# Antibody recognition of an ester cyclase

The target was an ester cyclase from an Ignavibacteria bacterium. Its modelled binding site combined a partly acidic helical face, a proline-rich loop and a segment near the C-terminus. No experimental measurements were involved: all structures and binding effects were computational predictions.

Target sequence: MKAGKVVEEFLTAIENNNFTKADNFLSKDFKAVGLGPDPLNSDEFLGAHLALNKGLPDFRFNFKITEDRADRVYLKVKITGTHKNTIPSPAPGIKAIPATNKSVVMPEEPVEITVKDNKITKLKLVHVDGGGLMGLMKQLGVELPAEVTH

Starting antibody Fv: VH: EVQLVESGPALVKPTQTLTLTCSFSGFSLSTTSVYVSWIRQPPGKALEWLALISLAESSNYITYSSSLKTRLTISKDTSKSQVVLTMTNMDPVDTATYYCARVQPKIFTGTQWFDLWGRGTLVTVSS VL: QPVLTQPPSASGTPGQRVTISCSGSSSNIEVYLVSWYQQVPGTAPKLLIYGNKNRASGVPDRFSGSKSATSASLAISGLQSEDEADYYCAARDTSGSNSHVFGGGTKLTVL

In silico complex, binder last:
Amino acid sequence: MKAGKVVEEFLTAIENNNFTKADNFLSKDFKAVGLGPDPLNSDEFLGAHLALNKGLPDFRFNFKITEDRADRVYLKVKITGTHKNTIPSPAPGIKAIPATNKSVVMPEEPVEITVKDNKITKLKLVHVDGGGLMGLMKQLGVELPAEVTH
Amino acid sequence: EVQLVESGPALVKPTQTLTLTCSFSGFSLSTTSVYVSWIRQPPGKALEWLALISLAESSNYITYSSSLKTRLTISKDTSKSQVVLTMTNMDPVDTATYYCARVQPKIFTGTQWFDLWGRGTLVTVSS
Amino acid sequence: QPVLTQPPSASGTPGQRVTISCSGSSSNIEVYLVSWYQQVPGTAPKLLIYGNKNRASGVPDRFSGSKSATSASLAISGLQSEDEADYYCAARDTSGSNSHVFGGGTKLTVL
């Protein structure tokens, strides 16, 4: 399977709430970087997306692959969704976020994904102003712990 | 250097109120995603979680063990870098080593963990 | 009774692989991530594993963690005498008002 196809099926599985299928595309040593100050393992990354999908059932990456190399895929995402349901408590000390009916329209964000042996080993979200999980929460009016703003 | 140090009486009498202080240092509170928790361990027994408080200036988030909620009060004084636990109506079964621990969360992951522990302080409740 | 169930003891000889289980429920391990702590007798607990499988700083790679459904597992490969300790799993819990629960602990003996 080409690396671009692996990435496409992975992101589509998340959009379709198929987290078992999404997890099968991730290596044991998977790391996601650039969403916040700390790297996320596969369970942490998928757990975060599960929480977002609960709150935004129409969540979409709107991804476009810009380059598909043997072991590296370059793409852009432009996340959209409508906050129609309660988002579960995203961290201790932050209450569950009741539906605001606000639309989220994230800036376009470059993403780099490393693929080896049909498994994703690394996902890097390239920083843009207003991007990442922090940018998404800010659009919903959520005040996050200051640790995540650096 | 990041540290947590528990302090309080080594011995209390039954029915007295226990007051424990956790003094912390080396944390930047400007990042605000730091919490302190109290955990106890009776001699030879398992760890038991007691309470958690956010260190963020803008947060009043506090949680207590459901079985001990009516006896516990946790508070903070960030100007003194302290967290205080009080436990009312002490009984000999409350004899334990009491720990404070730093809690780190990751946003949206549903995880938190105790990444740094104080040395603990033994509190004996006389019979 | 602890919300998370661990075997009360485990044993092995130097060089062997030992696993320690942690059984939970849909209110904790199924939905939240697991951490593991080592407690050498007479000392405070020390973080080993967080986020199911991340090793804490300074923890050797012979320690590993995993989760499947409502259960978690700590594995220690290449067992060494200094691994003799008590081991605790922990997670968030939504079934009551508790924000965190521990397992009952497992005493690991190195023969």
């Amino acid at each position: 399977m080409k690396a671009g196809k692996v990435v496409e099926e992975f992101l589509t599985a998340i959009e379709n709430n198929n987290f078992t299928k999404a997890d099968n595309f991730l290596s044991k040593d998977f790391k996601a970087v650039g969403l916040g100050p700390d790297p996320l393992n596969s369970d942490e990354f998928l757990g975060a997306h599960l929480a977002l999908n609960k709150g935004l059932p129409d969540f979409r990456f709107n991804f476009k692959i810009t380059e598909d190399r043997a072991d590296r895929v370059y793409l852009k995402v432009k996340i959209t969704g409508t906050h129609k349901n309660t988002i579960p408590s995203p961290a201790p000390g932050i209450k569950a976020i009741p539906a605001t009916n606000k639309s989220v329209v994230m800036p376009e964000e470059p993403v780099e994904i490393t693929v080896k042996d049909n498994k994703i080993t690394k996902l890097k979200l390239v920083h843009v102003d207003g991007g990442g999980l922090m940018g998404l929460m800010k659009q919903l009016g959520v005040e996050l712990p200051a640790e995540v703003t650096h | 250097e990041v540290q947590l140090v528990e302090s309080g009486p080594a011995l209390v009498k039954p029915t007295q109120t226990l007051t424990l202080t956790c003094s912390f240092s080396g944390f930047s509170l400007s990042t605000t995603s730091v919490y302190v928790s109290w955990i106890r361990q009776p001699p030879g027994k398992a760890l038991e979680w007691l309470a958690l408080i956010s260190l963020a200036e803008s947060s009043n988030y506090i949680t207590y063990s459901s079985s001990l909620k009516t006896r516990l009060t946790i508070s903070k004084d960030t100007s003194k870098s302290q967290v205080v636990l009080t436990m009312t109506n002490m009984d000999p079964v409350d004899t334990a080593t009491y720990y404070c621990a730093r809690v780190q969360p990751k946003i949206f992951t549903g995880t938190q963990w105790f990444d740094l522990w104080g040395r603990g302080t033994l509190v004996t409740v006389s019979s | 009774q602890p919300v998370l169930t661990q075997p009360p003891s485990a044993s092995g000889t130097p060089g062997q692989r030992v696993t320690i289980s942690c059984s939970g429920s849909s209110s904790n391990i199924e939905v939240y991530l697991v951490s593991w702590y080592q407690q050498v007798p007479g000392t405070a607990p020390k973080l080993l594993i967080y986020g199911n499988k991340n090793r804490a700083s300074g923890v050797p790679d012979r320690f590993s963690g995993s989760k499947s459904a409502t259960s978690a597992s700590l594995a220690i490969s290449g067992l060494q005498s200094e691994d003799e300790a008590d081991y605790y799993c922990a997670a968030r819990d939504t079934s009551g008002s508790n924000s965190h629960v521990f397992g009952g602990g497992t005493k690991l003996t190195v023969l």

Antibody residues are labelled heavy or light and numbered sequentially along each chain; residues without either label belong to the target. At the start, heavy Tyr35, Tyr61, Pro105 and Gln112 gathered around target Pro92. Heavy Lys106 formed a salt bridge with target Glu44, and CDR-L2 lay along target residues Asn41 to Glu44. Each design was built on the best one so far, the current lead, and compared with it.

## The heavy chain at target Pro90 and Glu147

The first design put glutamine in place of heavy Phe108, a CDR-H3 residue whose backbone hydrogen-bonded to that of target Pro90. The mutation was expected to hurt binding and was dropped. The antibody could no longer be placed on the target with confidence, so its contacts were uncertain. A polar amide probably suited the nearby alanines and leucines less well than an aromatic ring.

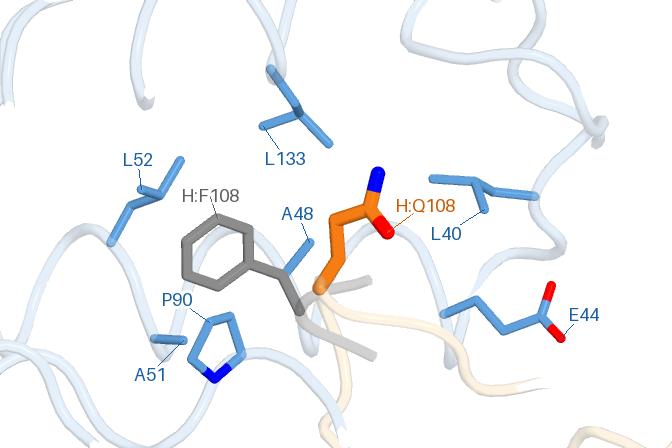
Glutamine (orange) in place of heavy Phe108 (gray), overlaid on the earlier pose, with target residues including Ala48, Leu52 and Pro90 in blue. The close-ups each come from a single predicted structure, whose polar contacts are dashed; the text follows the consensus of the predictions, so the two can differ.

Next came asparagine in place of heavy Ser54, which sat in CDR-H2 without a consistent target contact. This was expected to help, and the design became the current lead. Asparagine lay against target Glu147 and hydrogen-bonded to it, suggesting that the amide reached a partner too distant for serine. Heavy Leu52 also met target Pro92, while heavy Tyr61 left that proline and gained Ile94 and Pro145.

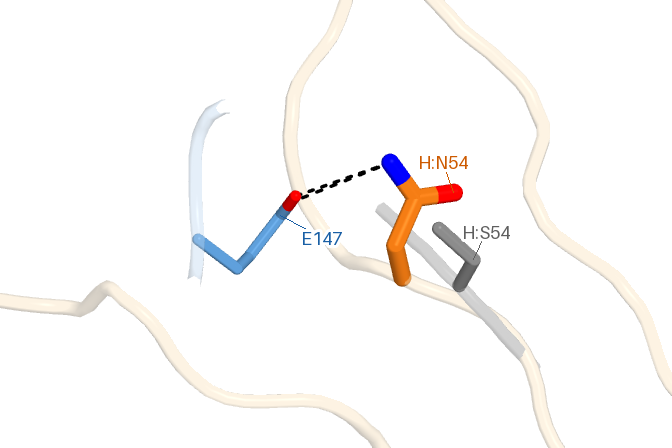
Asparagine in place of heavy Ser54, with target Glu147.

Threonine in place of heavy Asn54 then replaced the amide bonded to target Glu147. With the change expected to hurt, asparagine stayed. Threonine only grazed the glutamate, and the recently gained contacts of heavy Leu52 and Tyr61 disappeared, although heavy Ser33 acquired hydrogen bonds to the target backbone. Like serine, threonine probably held its hydroxyl too close to the main chain.

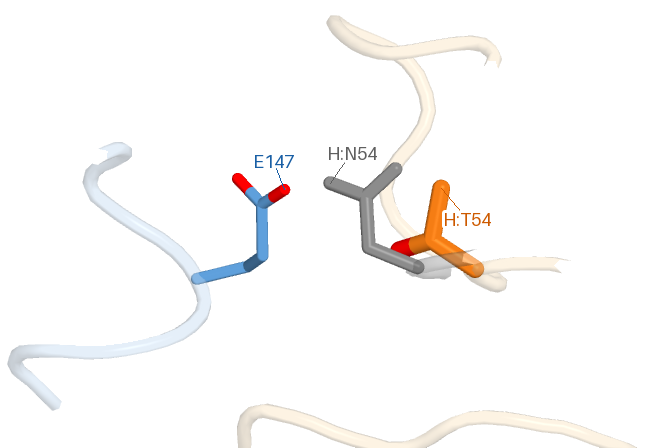
Threonine in place of heavy Asn54, with target Glu147.

## Around the proline-rich loop

In CDR-L1, isoleucine was tried in place of light Val31, which rested against target Lys54 and Pro88. It was expected to help greatly and was carried forward. Isoleucine kept only the Pro88 contact. A larger hydrophobic side chain may have fitted the proline ring better, but the contacts did not explain so large a gain.

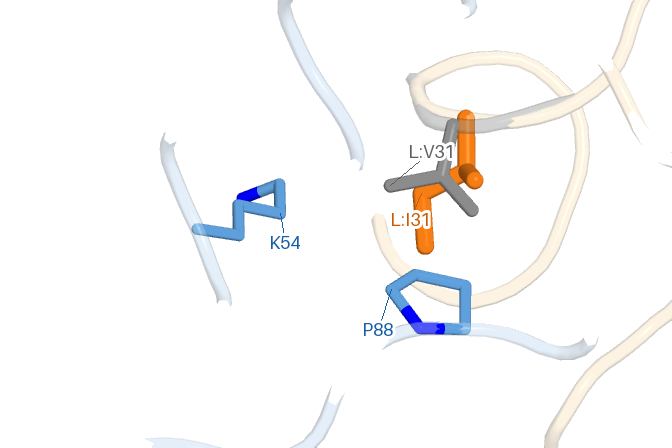
Isoleucine in place of light Val31, with target Lys54 and Pro88.

Heavy Tyr35 touched target Pro92 and Glu147 and hydrogen-bonded to the Pro92 backbone. Phenylalanine in place of this tyrosine was expected to hurt, leaving the current lead unchanged. The ring retained both neighbours and added target Pro145, but the hydrogen bond was gone. In this background, that loss may have outweighed the gains, which included a bond from light Asn98 to the target Ile94 backbone.

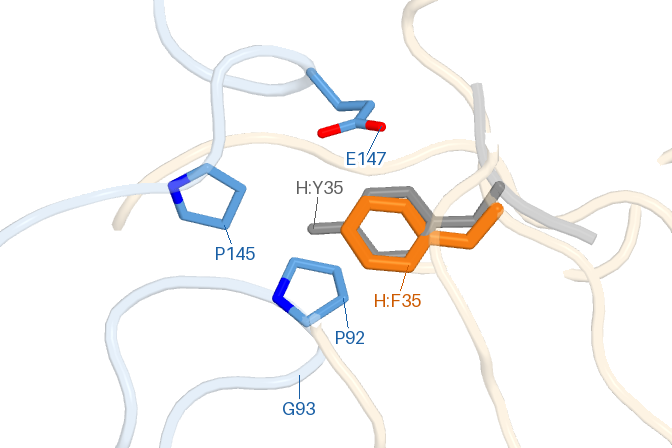
Phenylalanine in place of heavy Tyr35, with target Pro92, Gly93, Pro145 and Glu147.

## The C-terminal segment and target Ser89

Glycine in place of heavy Ser33 removed a small CDR-H1 side chain that lay against target Glu147. The substitution was expected to hurt and was set aside. Glycine made no lasting contact, and heavy Ile107 parted from target Leu133. Lost packing and a more flexible loop were both plausible causes.

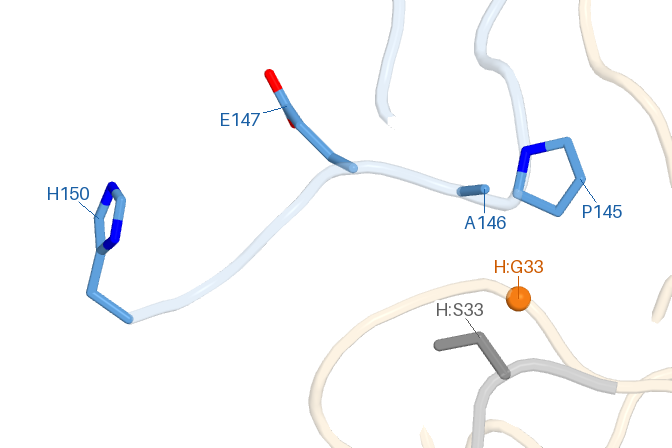
Glycine in place of heavy Ser33, with target Pro145, Ala146, Glu147 and His150.

Another design carried isoleucine in place of heavy Leu55, which hydrogen-bonded to target Glu147 through its backbone. This exchange was expected to hurt severely, so leucine remained. Isoleucine no longer engaged the target. Its branch next to the main chain may have disfavoured the loop conformation that presented the backbone to the glutamate.

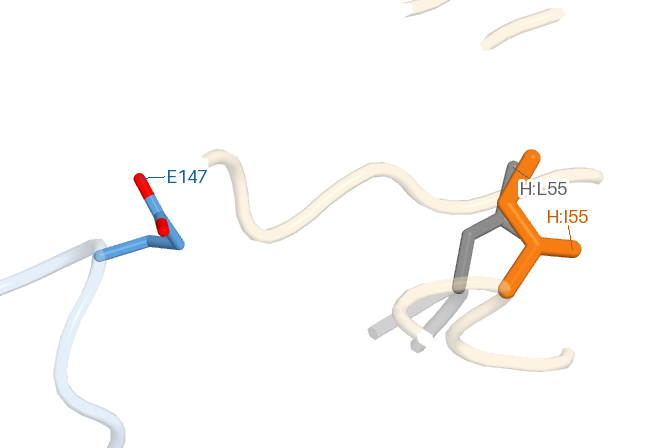
Isoleucine in place of heavy Leu55, with target Glu147.

Histidine was then put in place of light Tyr32, a hydrogen-bond partner of the target Ser89 backbone. Expected to hurt substantially, it was not retained. Histidine found no stable partner, light Ile31 lost target Pro88, and light Lys53 lost its salt bridge to target Asp43. The shorter side chain probably could not span the distance covered by tyrosine.

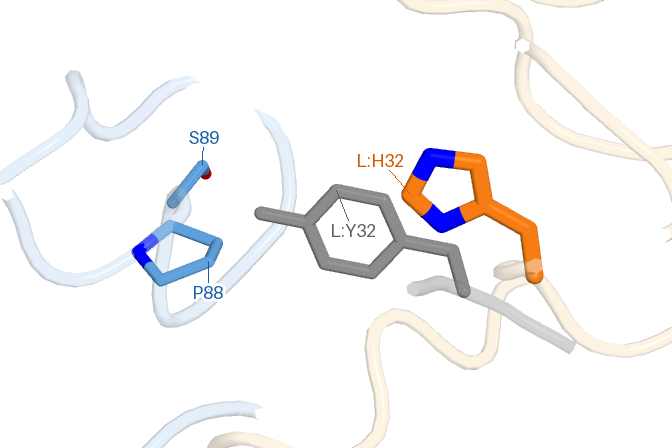
Histidine in place of light Tyr32, with target Pro88 and Ser89.

Arginine in place of heavy Ala56 added a positive charge at a position whose backbone bonded to target Glu147. The mutation was expected to hurt, and alanine was kept. Arginine preserved that bond, leaned on target Ala146 and Glu147, and hydrogen-bonded to His150. However, the bond from heavy Leu55 to target Glu147 vanished, suggesting that the existing backbone arrangement was worth more than the added contacts.

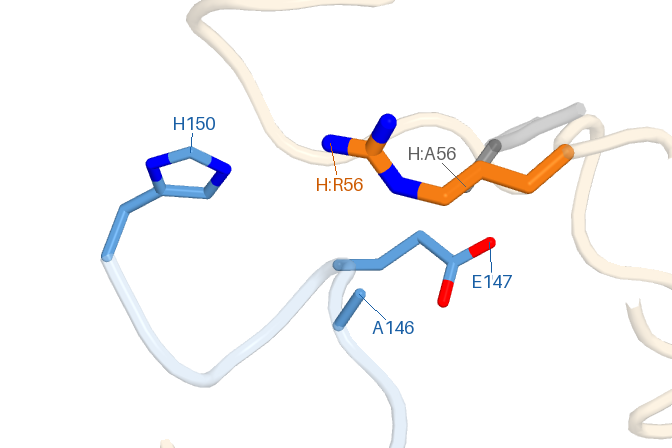
Arginine in place of heavy Ala56, with target Ala146, Glu147 and His150.

## The acidic helix and the flanks of target Pro92

One design combined histidine in place of heavy Thr111, arginine in place of light Lys53 and tyrosine in place of light Thr94. Neither threonine had a regular target contact, whereas the lysine touched target Asn41 and Asp43, hydrogen-bonded to Ser42 and formed a salt bridge with Asp43. Together the mutations were expected to help, and all three entered the current lead.

Light Tyr94 settled against target Pro88 and Ala96, light Arg53 kept the lysine's polar interactions without its packing, and heavy His111 merely brushed target Glu44. Light Ile31 gained target Leu50 and Lys54, while CDR-L2 lost hydrogen bonds to Asn41 and Asp43. Aromatic packing on proline offered a reasonable explanation, but no mutation's share was isolated.

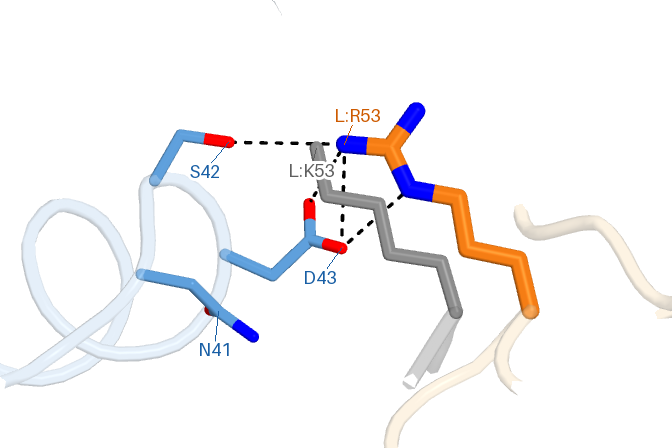
Arginine in place of light Lys53, with target Asn41, Ser42 and Asp43.

Phenylalanine in place of heavy Tyr35 was tested again in this background, where tyrosine still bonded to the target Pro92 backbone and touched Pro92 and Glu147. This time it was expected to make little difference, and the current lead stood. As before, the ring lost the bond and gained target Pro145. The hydroxyl's value therefore seemed to depend on the surrounding interface.

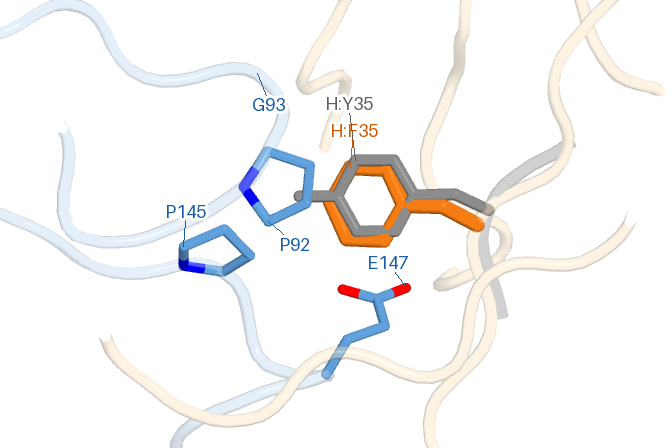
Phenylalanine in place of heavy Tyr35, beside target Pro92, Gly93, Pro145 and Glu147.

The following design joined phenylalanine in place of heavy Tyr35 with glycine in place of light Ser97 and aspartate in place of light Asn98. Of the original residues, only the tyrosine consistently met the target, at Pro92 and Glu147. The combination was expected to hurt and was discarded. The antibody shifted, with light Asp98 touching target Lys95 and Ala96 and bonding to the Ala96 backbone. Heavy Phe35 touched only Pro92, while heavy Asn54 and Leu55 lost contacts with target Glu147. That trade may have been costly, although this design alone could not assign it to one mutation.

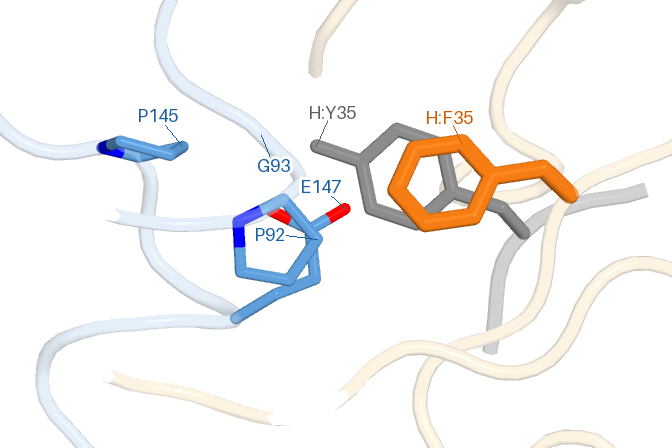
Phenylalanine in place of heavy Tyr35 within the combined design, with target Pro92, Gly93, Pro145 and Glu147.

Alanine was next put in place of heavy Pro105, which bridged target Pro92, Glu147 and Val148. It was expected to hurt, and proline stayed. Alanine reached only Pro92, and heavy Tyr35 and Asn54 also lost target Glu147, despite added packing by heavy Lys106 and Phe108. The proline ring probably both filled this junction and stiffened CDR-H3.

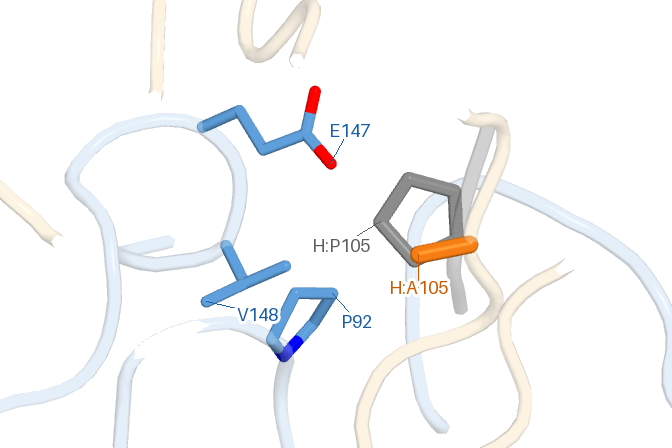
Alanine in place of heavy Pro105, with target Pro92, Glu147 and Val148.

## The edges of CDR-L3 and CDR-H1

Aspartate in place of light Asn98, which had no persistent target contact, was also tested alone. It was expected to hurt considerably and was rejected. Aspartate again met target Lys95 and Ala96 and bonded to the Ala96 backbone, and again the pose moved. Heavy Tyr35 and Asn54 lost their packing against target Glu147, and heavy Leu52 left Pro92. Attraction to the target lysine may have drawn the antibody out of a better arrangement.

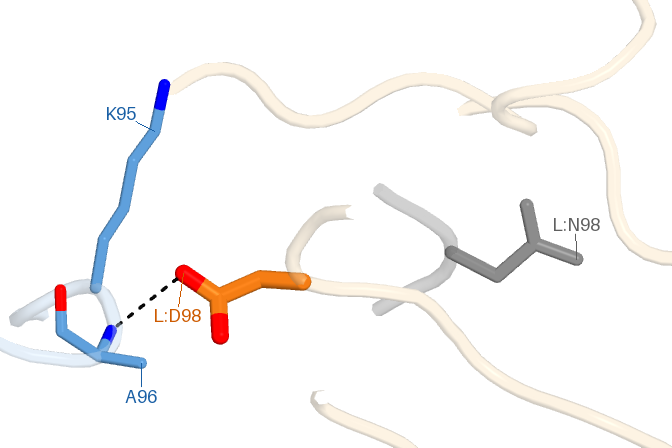
Aspartate in place of light Asn98, with the earlier antibody overlaid on the new pose beside target Lys95 and Ala96.

Serine in place of heavy Thr32 removed a methyl group from a residue with no sustained target contact. Binding was expected to stay about the same, and threonine was retained. Serine was equally unengaged, consistent with a position outside the interface.

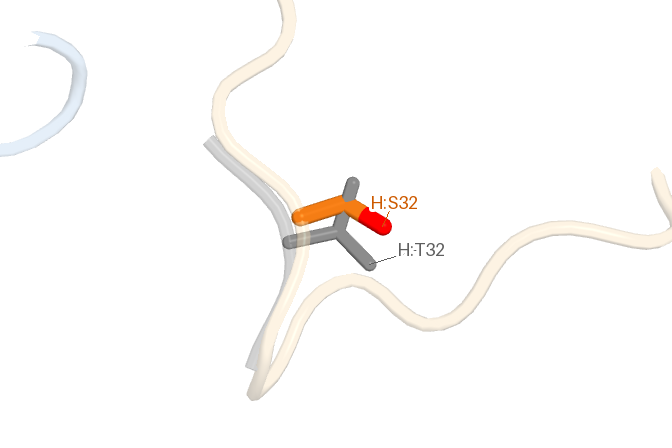
Serine in place of heavy Thr32, with no target residue near enough to show.

## The interface as a whole

The best design was the one that introduced heavy His111, light Arg53 and light Tyr94 on top of heavy Asn54 and light Ile31. Its interface was modelled with confidence, and its mutations together were expected to help greatly relative to the starting antibody.

Final sequence: VH: EVQLVESGPALVKPTQTLTLTCSFSGFSLSTTSVYVSWIRQPPGKALEWLALINLAESSNYITYSSSLKTRLTISKDTSKSQVVLTMTNMDPVDTATYYCARVQPKIFTGHQWFDLWGRGTLVTVSS VL: QPVLTQPPSASGTPGQRVTISCSGSSSNIEIYLVSWYQQVPGTAPKLLIYGNRNRASGVPDRFSGSKSATSASLAISGLQSEDEADYYCAARDYSGSNSHVFGGGTKLTVL

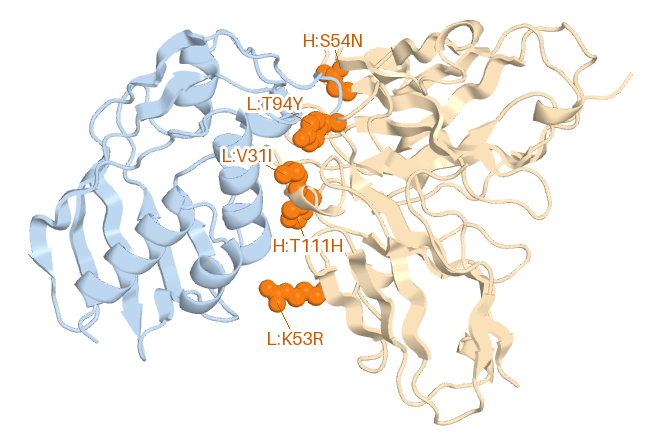
The final complex, with the target pale blue, the antibody pale orange and side chains that differ from the start as orange spheres.

The predictions favoured an antibody that held the proline-rich loop and target Glu147 at once. Around the glutamate, they preferred an amide at heavy 54, serine over glycine at heavy 33, and the backbone hydrogen bonds of heavy Leu55 and Ala56. Heavy Pro105 and an aromatic ring at heavy 35, more safely tyrosine, linked this region to target Pro92.

Heavy Phe108 supplied a hydrophobic anchor among target Ala48, Ala51, Leu52, Ile87, Pro90 and Met137. Target Pro88 and Ser89 were best served by isoleucine at light 31 and the long hydrogen-bonding tyrosine at light 32, with light Tyr94 supported only as part of a combination. Positive side chains at heavy 106 and light 53 complemented target Glu44 and Asp43.

The predictions disfavoured glutamine at the hydrophobic anchor, beta-branching at heavy 54 or 55, arginine at heavy 56, smaller replacements for heavy Pro105 or light Tyr32, and aspartate at light 98. Above all, they did not reward new contacts gained at the expense of the network around target Glu147.